Mutating a minibinder against NUDT14

The target is the uridine diphosphate glucose pyrophosphatase NUDT14 from Neoptera: MNLKVNDNISEMKISTLTESMYLKPMRAEFQINGKQKYWDFLHIHDSVSILIYNTNRKVLVFVRQFRPALYLSQVPDKKSGTIIDTQKYNLLNGYSLELCSGLVDKTGKIVDIAKDEILEECGYDVPVNSLKKLFSFRGVGITGQLQTLYYVEVNDDQKVSSGGGLREEGEFIEVVELTIPEVKNYINSKDMMSPPAFLAAVQWFFQNIKHE

The starting binder has 94 residues: LQALLNAIRADLNEVRRLFKEVRDSGTKRMTDGQIAAFRRAFARIKAKLDEFERRAGTSDSPRAAAQRAEYTYHMLAHNKNLRMFFRVLEFQNR

Co-folded model of the target and the binder:
Amino acid sequence: MNLKVNDNISEMKISTLTESMYLKPMRAEFQINGKQKYWDFLHIHDSVSILIYNTNRKVLVFVRQFRPALYLSQVPDKKSGTIIDTQKYNLLNGYSLELCSGLVDKTGKIVDIAKDEILEECGYDVPVNSLKKLFSFRGVGITGQLQTLYYVEVNDDQKVSSGGGLREEGEFIEVVELTIPEVKNYINSKDMMSPPAFLAAVQWFFQNIKHE
Amino acid sequence: LQALLNAIRADLNEVRRLFKEVRDSGTKRMTDGQIAAFRRAFARIKAKLDEFERRAGTSDSPRAAAQRAEYTYHMLAHNKNLRMFFRVLEFQNR
């Protein structure tokens, strides 16, 4: 499984976040069984993810992209003002293999967002009714967001572009196709760099979809 | 039809510039003037996307196919930017 890294990533600086358009940390104060509790939480977006199976070529279709948080979790010193030594800490460690996915807001149907993400990230134009909702689950801990997982089967005549994300919007996404044996090998490796939804989706696939 | 696609791209670039201005600001909040500029740009983009859809034929020529692909890219970018705009607006207004 070869990583194609075409991105030029440089000059990574760390600073204290004092204001954000996207993240709102908050504190809940409440009583439970007579005990006063203080729990910090972070309000973030719901999301949708899609497991894509190309039945013509019998491959699962994923995406790969650079995730600064994944990269920096592996860097020990991140004090404000630091410029990260990307020669010492390999930028390839920040690349995640993921399901095709997108953020959900209250302005659209989740299934329509899923269809748009399949087209923009992976290049497949599929009918909305071909998407099968599998299940939803929550990010537990400090975020609580709803995550919805879909499954879709695609064929080669539905591929209308190379995908790769909306580059002018700052999305730099690699489409990655893996055979079933390659996925099995990947999830059993000690070096898996994927979110839990990836693992849930591929395990569901192994148990529910005839393959091989 | 290419002139229309080029005009859509220019309006999308204005939206990108507006987001950069907000991101680079000290407050990370959209001003009323920026909100108005966003709304005007989105209205222009929507009108032009609708016009392309009305004027586009079903030709199979490579040129026509490329133009429909560019239209699809612009439509997806517009939808994503519009969702981002409302998300930022909701967060800043609570």

The site on the target combines a helix bearing D116, E117, L119 and E120, strand residues K24, H43 and L103, and loops around M21, H45, D105 and E168. Every structure here is computed, and every effect comes from comparing predicted interface scores, with nothing measured. Each mutant is built from and judged against the reference, the best design so far.

1. Q: What does K to M at position 28 do? A: It is inferior by the score, so K28 stays. The mutation removes a positive charge from a binder loop. Neither the start nor the mutant is placed reliably on the target, so contacts cannot explain the difference.

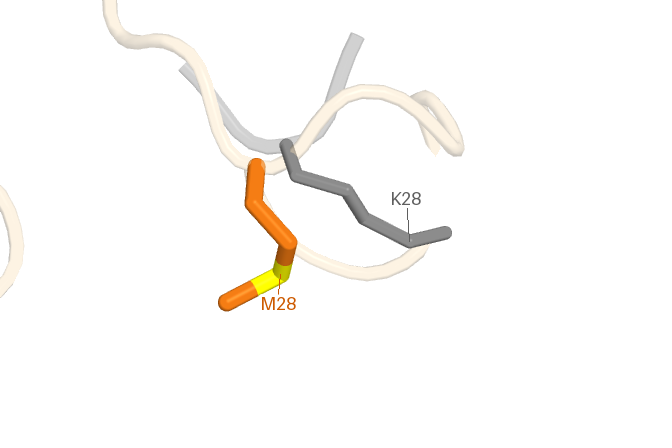
K to M at position 28, with the old binder overlaid on the new pose (old side chain gray, new orange; target residues, blue elsewhere, are too distant to draw). Dashes in these pictures mark polar contacts in a single prediction; a bond that most other predictions lack is treated as absent in the text.

2. Q: How does F to I at position 91 fare? A: It is predicted to boost binding greatly and becomes the reference. The binder now takes a well-defined position, with I91 in its third helix against target M21, Y22 and H45. A compact, branched hydrophobe probably fits this patch better than an aromatic ring.

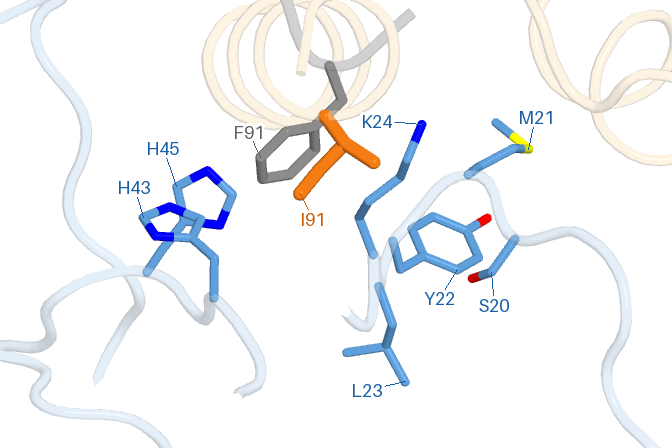
F to I at position 91, with target M21, Y22 and H45.

3. Q: What about L to I at position 76? A: The mutant is inferior by the score, and L76 stays. This third-helix leucine touches target D116, L119, E120 and L166. Isoleucine loses D116, and binder Y73 and N79 lose hydrogen bonds to the target. Branching nearer the backbone may shift how the helix sits.

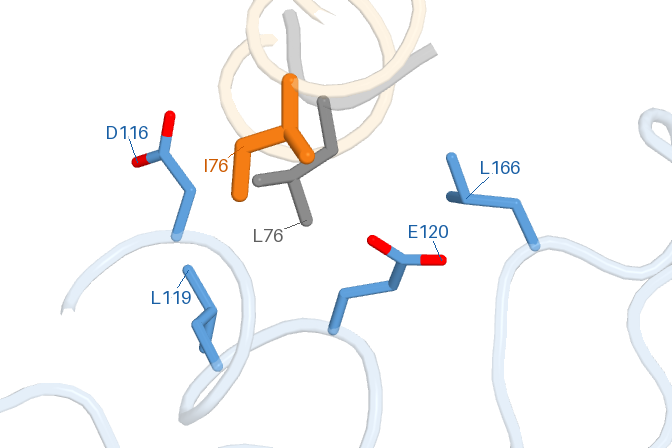
L to I at position 76, with target D116, L119, E120 and L166.

4. Q: What follows from R to M at position 23? A: Predicted binding diminishes sharply, so the mutation is dropped. R23, in the binder's first helix, rests against target M21. Methionine might seem a natural partner for that greasy side chain, yet the mutant has no dependable placement.

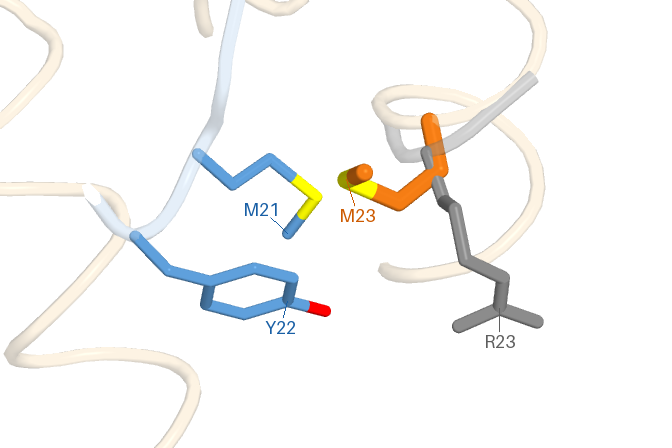
R to M at position 23, overlaid on the earlier pose beside target M21 and Y22.

5. Q: And R to F at position 23? A: It is far inferior by the score, again with an uncertain placement, and R23 stays. With two hydrophobic replacements faring badly, arginine's charge or polar tip may matter, though its contact with target M21 does not show why.

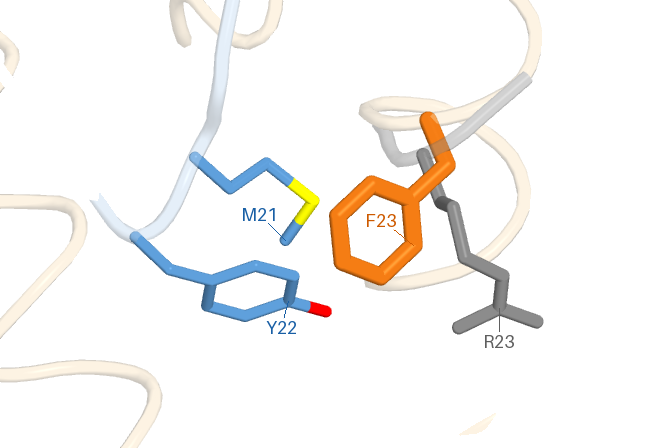
R to F at position 23, overlaid on the earlier pose beside target M21 and Y22.

6. Q: What happens with Y to W at position 73? A: It is predicted to diminish binding greatly and is discarded. The third-helix tyrosine lies against target L166 and E168 and hydrogen-bonds to the E168 backbone. Tryptophan leaves the complex poorly defined, perhaps because its larger ring crowds this loop.

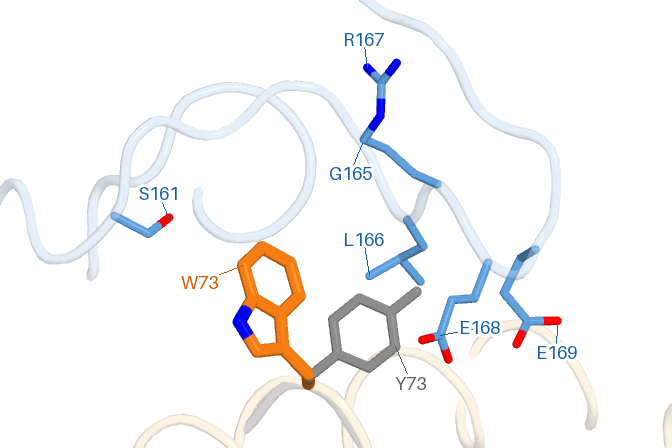
Y to W at position 73, overlaid on the earlier pose beside target L166, R167 and E168.

7. Q: How does M to R at position 84 compare? A: It is about level by the score, so M84 stays. This third-helix methionine leans on target Y22, which arginine only grazes. New contacts from binder R87 to target D105 and binder E90 to target K106 may compensate.

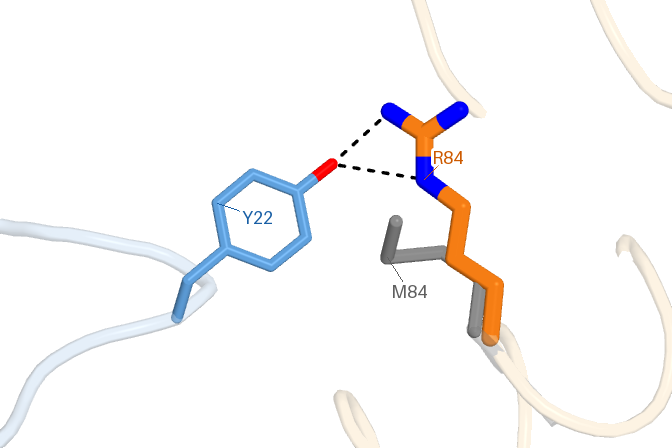
M to R at position 84, with target Y22.

8. Q: What does R to I at position 87 do? A: The mutant is superior by the score and becomes the reference. Isoleucine keeps this third-helix position's contacts with target H45 and L103 and adds D105. Binder R83 gains a hydrogen bond to the target's L103 backbone, although binder E90 and R94 give up hydrogen bonds. A shorter hydrophobe may seat the helix better against L103.

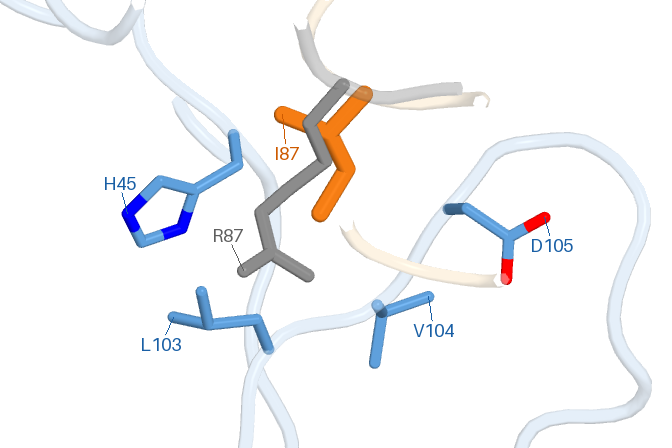
R to I at position 87, with target H45, L103, V104 and D105.

9. Q: What about K to Q at position 28 together with I to M at position 91? A: The pair is predicted to diminish binding severely, and neither is kept. In the reference, binder K28 meets target E19 and S20, and binder I91 meets target Y22. The mutant cannot be positioned with confidence, and either mutation or both could be responsible.

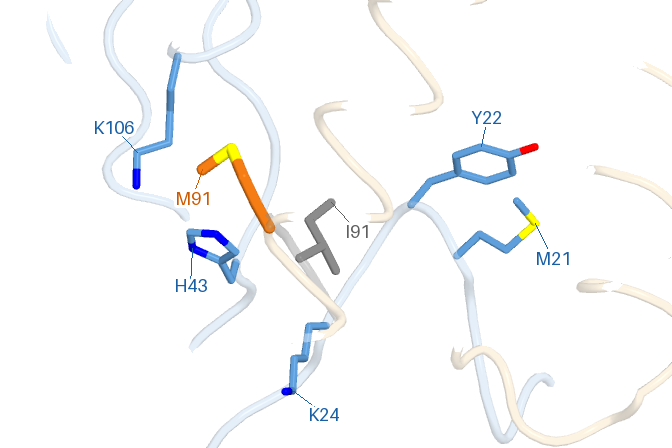
I to M at position 91, overlaid on the earlier pose beside target M21, Y22 and K24.

10. Q: How does E to D at position 90 fare? A: Predicted binding is essentially unchanged, and E90 stays in the third helix. The shorter acid loses a hydrogen bond to target H43 but keeps the salt bridge to target K106, suggesting that the hydrogen bond is dispensable.

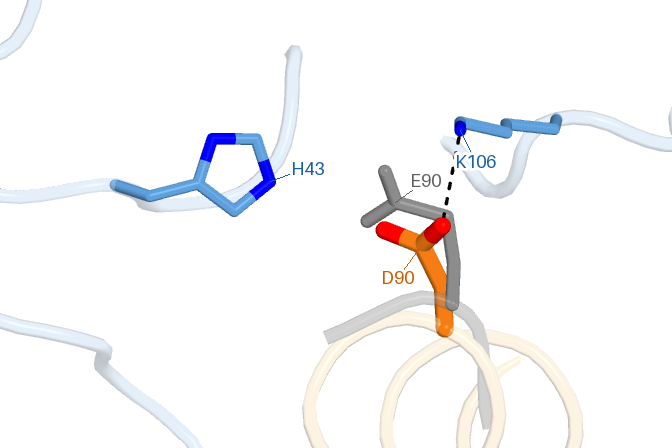
E to D at position 90, with target H43 and K106.

11. Q: What comes of N to L at position 81? A: It roughly ties by the score and is not carried forward. This third-helix position trades a hydrogen bond to target E169 for simple packing against the same residue. With other contacts both gained and lost, the changes seem to balance.

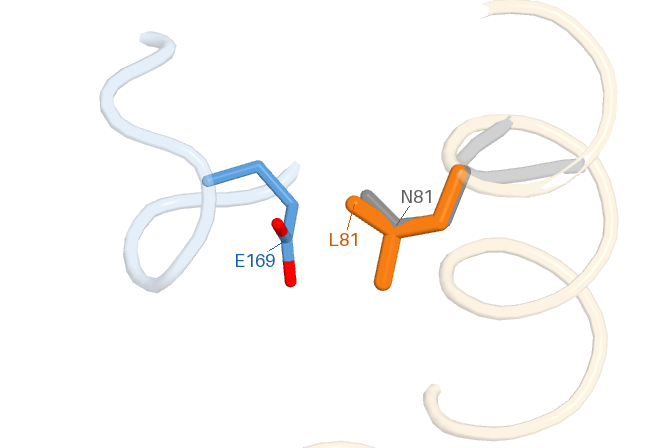
N to L at position 81, with target E169.

12. Q: What happens with R to L at position 83? A: It is far inferior by the score, so R83 stays. From the third helix, arginine forms a salt bridge with target E117, hydrogen-bonds to the L103 backbone, and touches D105 and I113. Leucine can make neither polar interaction, which may be why no convincing complex emerges.

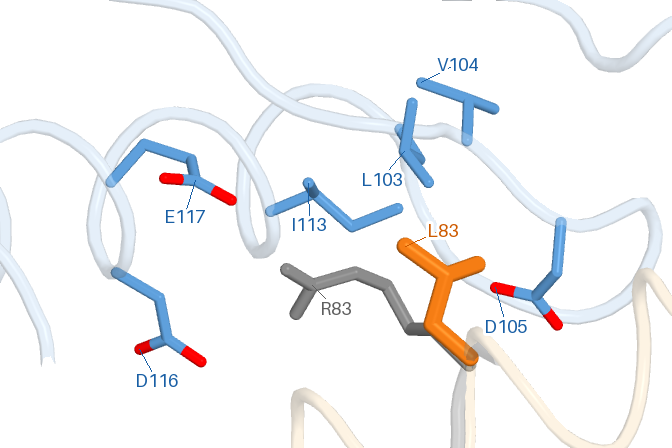
R to L at position 83, overlaid on the earlier pose beside target L103, D105, I113 and E117.

13. Q: And R to M at position 83? A: This too is predicted to diminish binding greatly and is dropped. Methionine is longer and more flexible than leucine, but the placement is still unreliable. This acidic patch apparently needs arginine's charged, hydrogen-bonding tip.

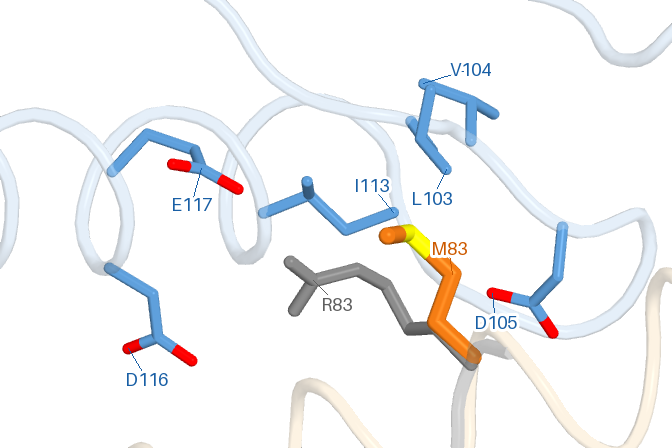
R to M at position 83, overlaid on the earlier pose beside target L103, D105, I113 and E117.

14. Q: How does Y to I at position 73 compare? A: The score hardly moves, and Y73 stays. Isoleucine loses the hydrogen bonds to the target backbone at R167 and E168 and only brushes L166, while binder T72 gains contact with target L119. Tryptophan's poor showing therefore seems more likely to reflect bulk than lost hydrogen bonds.

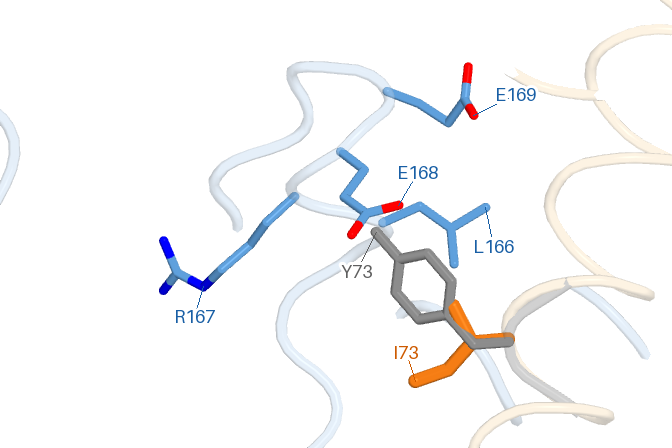
Y to I at position 73, with target L166, R167, E168 and E169.

15. Q: What do T to I at position 72 and R to L at position 94 do together? A: They are predicted to boost binding, and both enter the reference. Position 72, in the third helix, only skims target L119 before and after. At the binder's tail, R94 sits near the like-charged target K106, whereas L94 nestles against target K24 and H43. Binder I91 also gains target M21 and L23. Relieved repulsion and added packing are plausible causes, but neither mutation is tested alone.

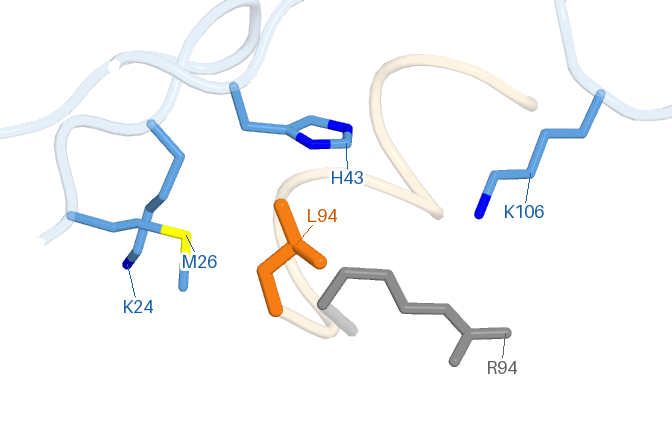
R to L at position 94, with target K24, M26, H43 and K106.

16. Q: What about I to W at position 91? A: It is inferior by the score, so I91 stays. Isoleucine touches target M21, Y22 and L23. Tryptophan keeps L23 but swaps the others for K24, H43 and I44. Binder V88 also loses target Y22, and binder E90 its hydrogen bond to target H43. As with phenylalanine, a ring seems too bulky here.

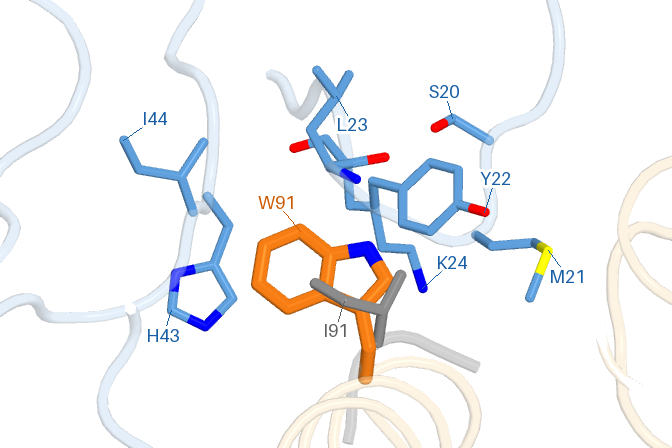
I to W at position 91, with target M21, Y22, L23, K24, H43 and I44.

The best design is mutant 15, far superior to the start by the score, with a confidently modelled interface. It carries I72, I87, I91 and L94: LQALLNAIRADLNEVRRLFKEVRDSGTKRMTDGQIAAFRRAFARIKAKLDEFERRAGTSDSPRAAAQRAEYIYHMLAHNKNLRMFFIVLEIQNL

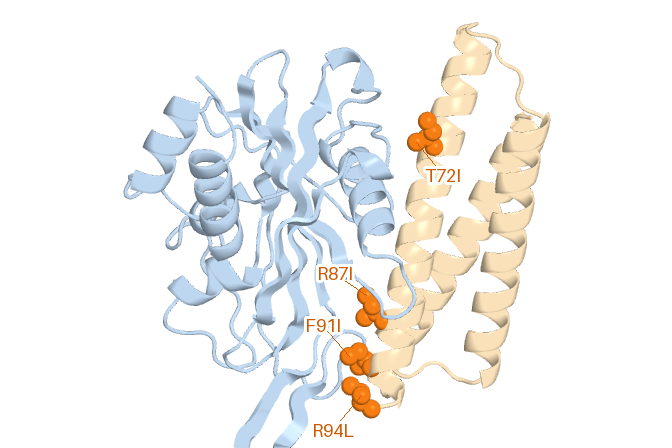
The final complex, target pale blue and binder pale orange, with side chains that differ from the start as orange spheres.

The predictions favor a binder whose third helix carries most of the interface. Toward its end, they prefer compact, branched hydrophobes: I87 against target H45 and L103, and I91 against target M21, Y22 and L23. Leucine at 94, by target K24 and H43, is favored together with isoleucine at 72. The target's acidic residues meet positive side chains, with R83 reaching target E117, and the untested K80 and R16 bridging to other glutamates. Leucine suits position 76, arginine suits 23, lysine does best at 28, and either acid at 90 pairs with target K106.

Binder positions 81 and 84 each tolerate the replacement tried, and 73 accepts the smaller isoleucine. The predictions argue against hydrophobic replacements for R23 or R83, isoleucine at 76, tryptophan at 73 and aromatic rings at 91.